Scientist: The target is a transposase family protein from Streptomyces: MEEVVLRLKELLFPSIANMAVLSVDVSIAVVRVDAKCTTAGAACPERGAWSARVHSSYLRFPADVPTAGRRVVLELRVRRFRCGTTLCRRRTFVEQISGLIRRHGQRTERLRSTLAALGLALAGRAGARLATVLGVSVSRSTVLRLVNALPEPK

The starting minibinder is: SREEMMEGLREVMRLAVEDFDVAEREYYRARRAGDEEAAERAFGIMLGDVAIYMTALRHYRALQ

Modelled complex:
């Protein structure tokens, strides 16, 4: 079951090891993907000293959001580590987040096709069953209406 | 009942995995064929299936 999340992760972060998808949420205008790095620690950029001591964590929304033509937003959970060596001028450092590949130039037709496919998946067997189990928590027709009603830019 | 809801949520997760598998195969077929429109459509279905799966899992964990 968790295997589908891992397979989606490989599509989102190709050639990037140690990433985990935490959630995928569909809203009116956007699909939001929460992700984090799963390594135990990180190497300090000054001298390469390894640290597993987390100082803090916070959310980042990378400027390079996935795929033009799709309304997908990445929320990256980023950790700041303590550097433990006195030779280092840094007291803390942020783990390196692998770059994300962004595609531009998708036609409006392709954006509409992608949004329609999201609506079809949500309205399919699994979505219909979820709506039944939860009652009014997930509405197939409401989600489809909102997705299909999104205005085209320009 | 709680037990019936948990069983239904397991069924949702199973269906989402099945639908994801179909869409993933179509995604790679479309990519190999250079059919970007079909690939984007399949990718959208995959995203939806994962969203459904994770929604069901979240509710399932809350009932345990």

All structures and outcomes here are computed predictions rather than measurements.

What does A16V/I45Y do to the binder?

Colleague: Computed binding goes down. Both edits add bulk, one in each helix, but neither the start nor this variant docks convincingly, so there are no reliable contacts to explain the drop.

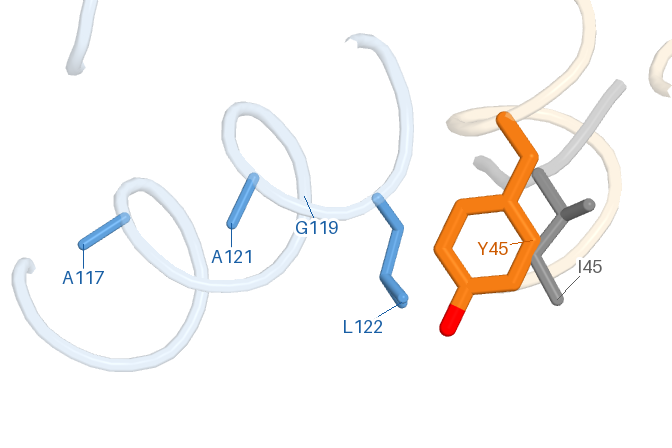
I45Y near target A117, G119, A121 and L122, with the old side chain gray, the new one orange and target residues blue. The close-ups each come from a single predicted structure, whose polar contacts are dashed; the description keeps to bonds found in a majority of the models.

Scientist: And E36D/L47R?

Colleague: It is predicted to bind worse than the start. In helix 2, an acid shortens and a leucine becomes charged, and the binder's placement stays uncertain.

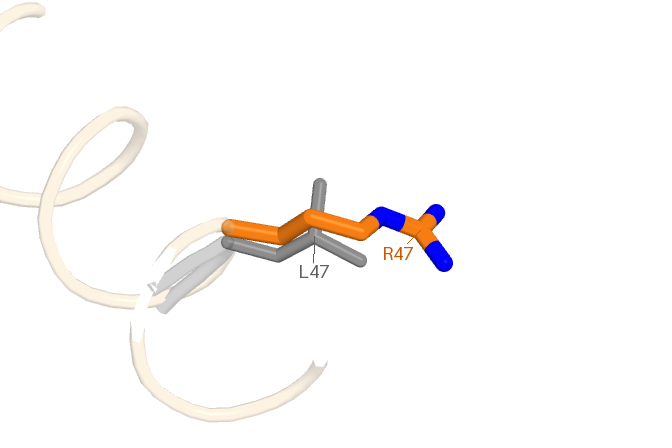
L47R, with no target residue close enough to draw.

Scientist: What about E40D/A51L, also in helix 2?

Colleague: The calculation disfavors it. Position 40 keeps its negative charge and 51 grows, but no dependable interface emerges.

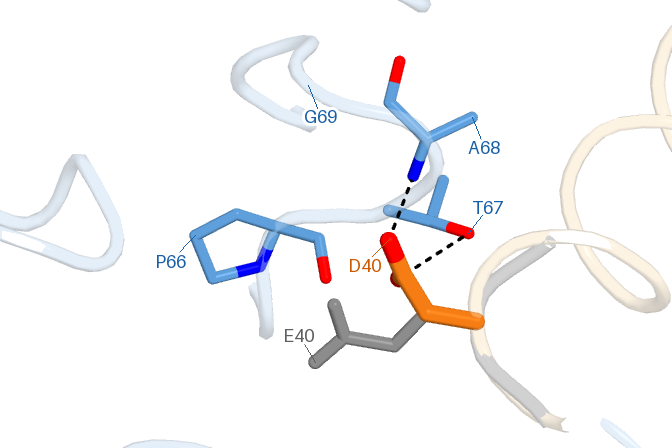
E40D with target P66, T67, A68 and G69.

Scientist: How does V17L/M54A fare?

Colleague: Predicted affinity is lower. Enlarging a hydrophobic residue in helix 1 and trimming one in helix 2 leaves the docking unresolved, so the start remains the working design.

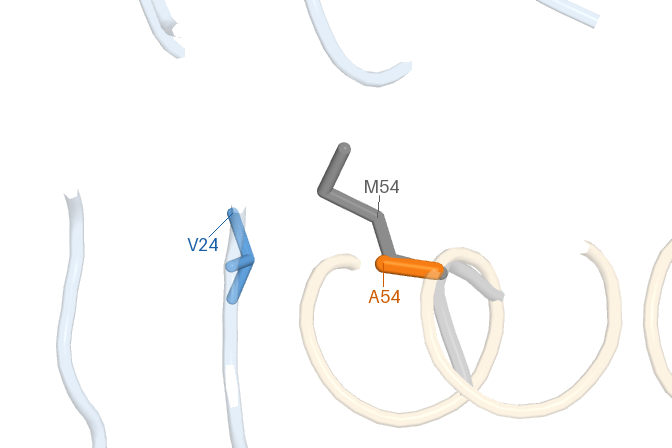
M54A with target V24.

Scientist: Next, E40M/L47Y?

Colleague: Computed binding goes up sharply, and this becomes the working design. The binder now has a well-defined position. Its Y47 nestles among target helix residues L8 and L12, strand residues V24, V31, V33 and V72, and loop residue T67. Its M40 rests against target P66, T67, A68 and L134.

Both sites are largely nonpolar. Tyrosine's broad ring plausibly fills more space than leucine, while methionine avoids the cost of burying glutamate's charge. The edits arrive together, so neither gets sole credit.

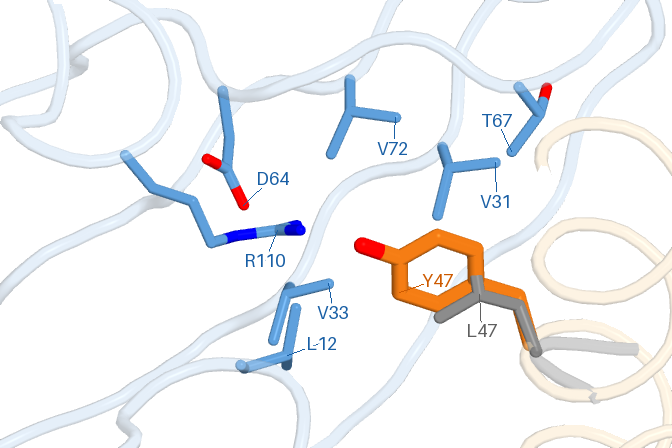
L47Y among target L12, V31, V33, D64, T67, V72 and R110.

Scientist: What happens with M40E/Y47I?

Colleague: It is predicted to bind much worse, and the docking turns uncertain again. The charge returns to position 40, and isoleucine probably cannot span the surface that tyrosine covers.

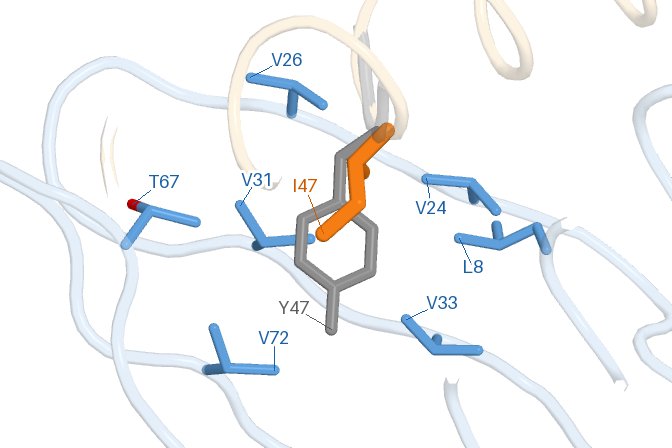
Y47I overlaid on the earlier pose, with target L8, V24, V31, V33 and V72.

Scientist: And E24K/G44K?

Colleague: Predicted affinity falls steeply, with no reliable placement left. In the working design, binder E24 forms a salt bridge with target R7, which lysine would repel. Binder G44 just grazes target T67, where a long side chain may not fit. Either could be responsible.

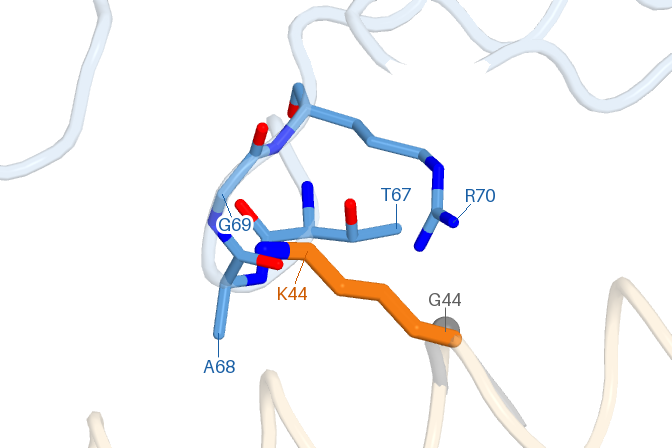
G44K overlaid on the earlier pose, with target T67, A68, G69 and R70.

Scientist: How about F20Y/M40E?

Colleague: The calculation strongly disfavors it, and the interface becomes undefined. Binder F20, in helix 1, lies against target V4, R7 and L8, where an added hydroxyl might be awkward to bury. But M40 also gives up its nonpolar side chain, so F20Y cannot be judged alone.

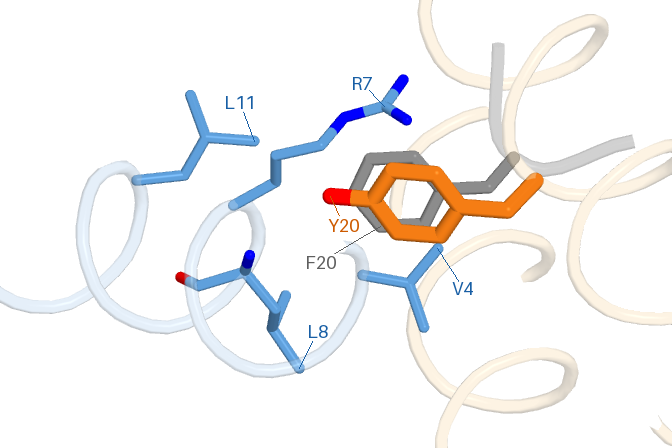
F20Y with target V4, R7, L8 and L11.

Scientist: What does V50Y/Y53S do?

Colleague: Computed binding drops a long way, and the binder no longer docks clearly. Before the edits, its V50 sits against target V4, V5 and L8. Its Y53 touches target M1, E2 and V4 and hydrogen-bonds to the backbone of M1 and E2. A ring at 50 may crowd the site, while serine at 53 probably falls short of those partners.

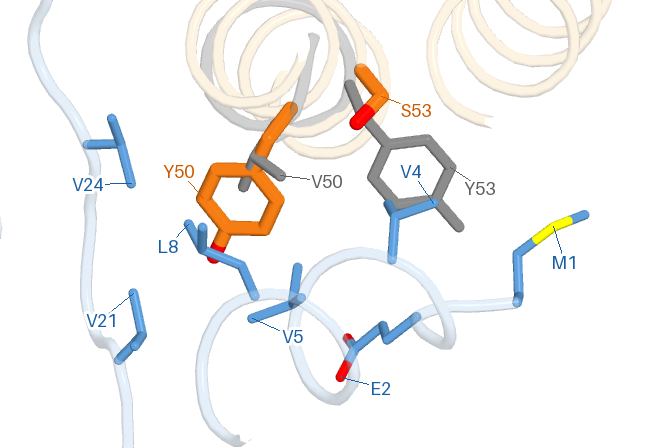
V50Y/Y53S overlaid on the earlier pose, with target M1, E2, V4, V5, L8 and V24.

Scientist: And V17Y/M40F?

Colleague: This design is predicted to bind far worse, without a trustworthy placement. Aromatic rings replace binder V17, which touches target V4, and the flexible M40 beside the target's P66–A68 loop. Phenylalanine is still nonpolar, so the trouble may be size or shape at either position.

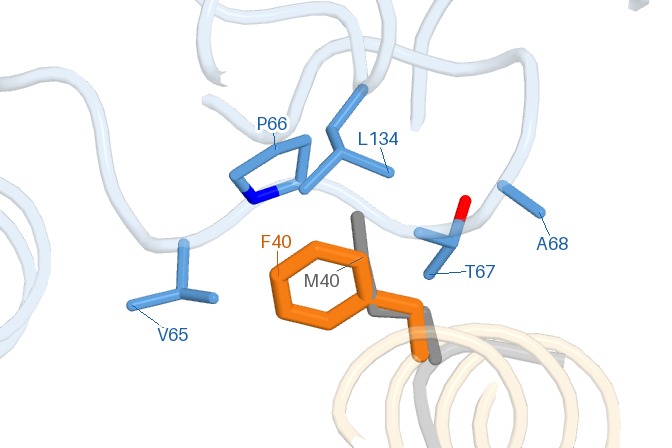
M40F with target V65, P66, T67, A68 and L134.

Scientist: What about R41V/Y47M?

Colleague: Predicted affinity is much lower, and the docking is again unresolved. Valine shortens the binder side chain that leans on target A68. Methionine keeps 47 hydrophobic but lacks the flat ring, which may matter in that spot, though R41V clouds the comparison.

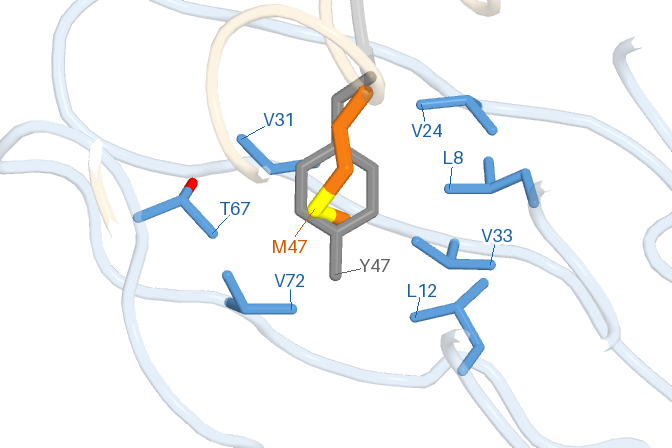
Y47M among target L8, L12, V24, V31, V33, T67 and V72.

Scientist: How does D49Q/R61K come out?

Colleague: The calculation favors it, so both edits join the working design. Binder position 49, in helix 2, makes no lasting contact as either residue. Farther along, R61 has a salt bridge to target E2 that K61 does not keep. The contacts don't explain the gain, but that bridge appears dispensable.

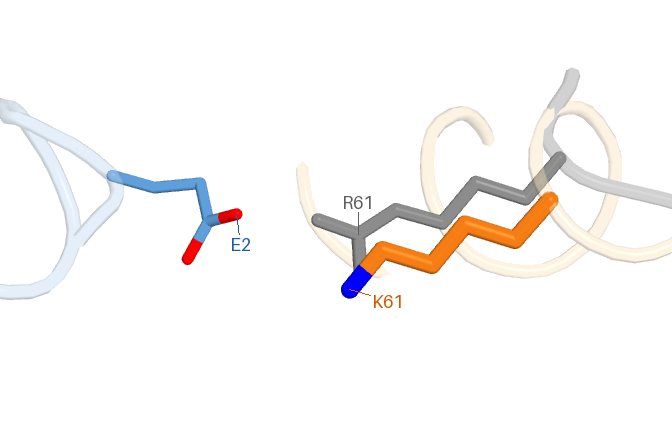
R61K with target E2.

Scientist: Next, V17M/F20Q?

Colleague: Computed binding goes down heavily, leaving no clear interface. Binder V17 and F20 both cover target V4, and F20 also meets R7 and L8. Polar glutamine is probably a poor substitute for that ring, though the longer methionine could contribute too.

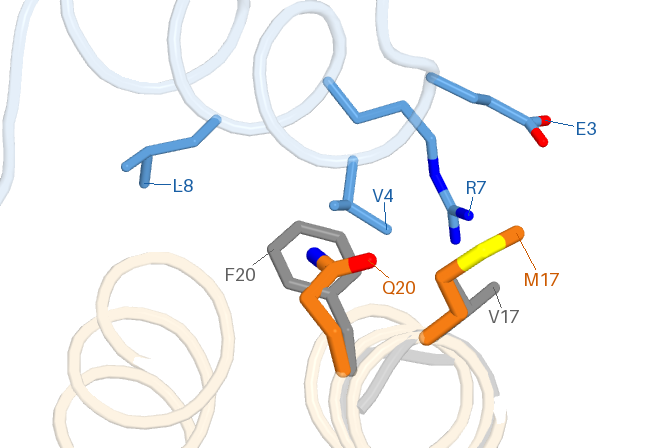
V17M/F20Q overlaid on the earlier pose, with target E3, V4, R7 and L8.

Scientist: And Y28M/F43I?

Colleague: It is predicted to bind substantially worse. Binder position 28, in helix 1, only brushes target L11 before and after. In helix 2, F43 presses against target L8, L11 and L12, whereas I43 merely skims L11 and T67. That lost packing is the likelier cause, although the edits are not separated.

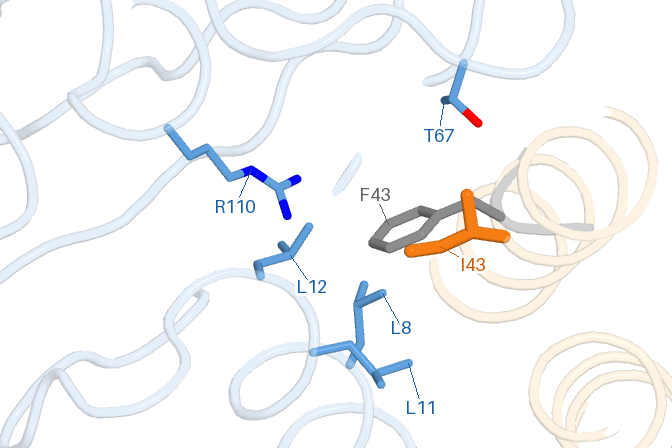
F43I with target L8, L11, L12, T67 and R110.

Scientist: What does M5R/V12T do?

Colleague: Predicted affinity is higher, and both edits are carried forward. These helix 1 positions become more polar, but neither has a persistent contact with the target before or after. Any benefit is presumably indirect, as the contacts offer no explanation.

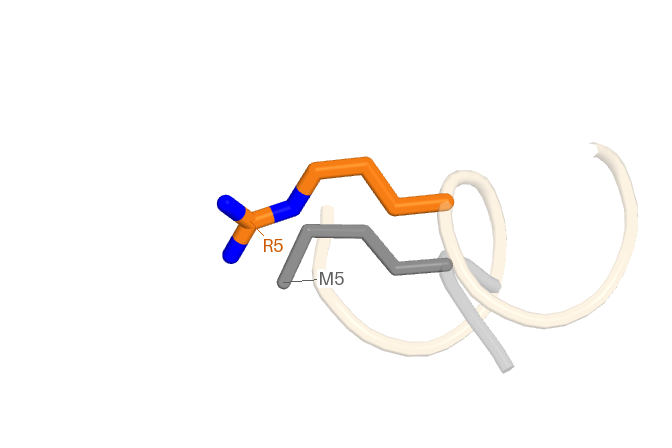
M5R, with no target residue close enough to draw.

Scientist: What about M40E/Y47I on this working design?

Colleague: Once more, the calculation strongly disfavors it. This time the contacts can be read: binder E40 only grazes target P66, T67 and A68 and loses L134, while I47 retains just V31. Elsewhere, binder F20 loses target L8 and binder V50 loses target V24, suggesting that this pair helps seat both helices.

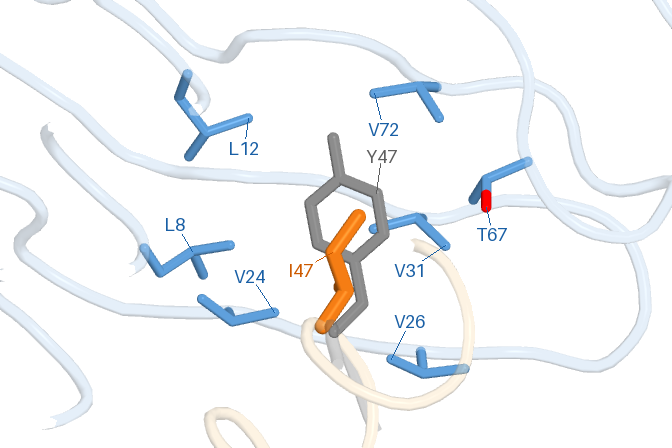
Y47I with target L8, L12, V24, V26, V31, T67 and V72.

Scientist: And E24D/L57F?

Colleague: Computed binding falls markedly. Binder D24 keeps the charge but loses the salt bridge to target R7, perhaps because it is too short. In helix 2, F57 fails to keep leucine's contact with target E2. Binder F20 and V50 again slip off target L8 and V24, so the disturbance spreads beyond the edited sites.

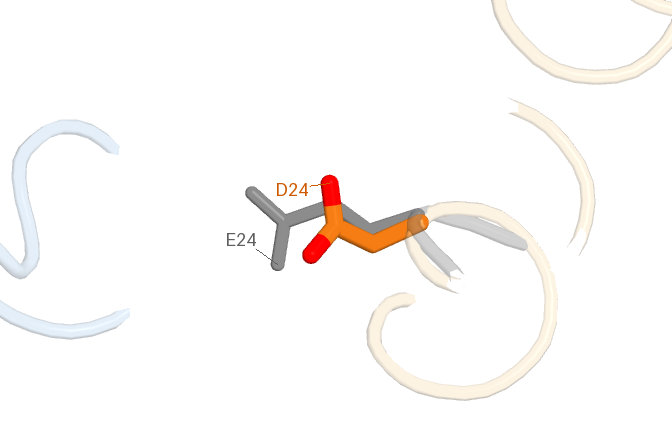
E24D, with no target residue close enough to draw.

Scientist: Which design is best overall?

Colleague: The one carrying M5R/V12T/E40M/L47Y/D49Q/R61K, which is predicted to bind far better than the start, with a well-defined interface: SREERMEGLRETMRLAVEDFDVAEREYYRARRAGDEEAAMRAFGIMYGQVAIYMTALRHYKALQ

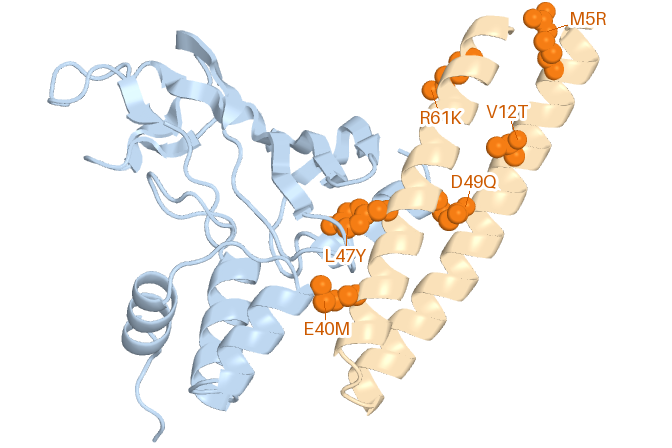
The final complex, with the target pale blue, the binder pale orange and side chains that differ from the start as orange spheres.

Scientist: So what does this target want from a binder?

Colleague: The predictions favor broad nonpolar packing against the target's first helix and neighboring strands. At the center, the binder needs a large ring like Y47 among target L8, L12, V24, V31, V33 and V72, paired with a flexible nonpolar residue like M40 against the P66–A68 loop and L134. Binder F20 and F43 supply further rings along the target helix, the compact V17 and V50 fit beside them, and Y53 and L57 meet target E2. At the edge, acidic binder D21 and E24 pair with target R7.

The calculation disfavors designs that put an acid at 40, remove the rings at 20, 43, 47 or 53, enlarge 17, 44 or 50, or shorten or reverse the charged side chain at 24. Because every edit comes paired with another, these are inferences rather than isolated effects.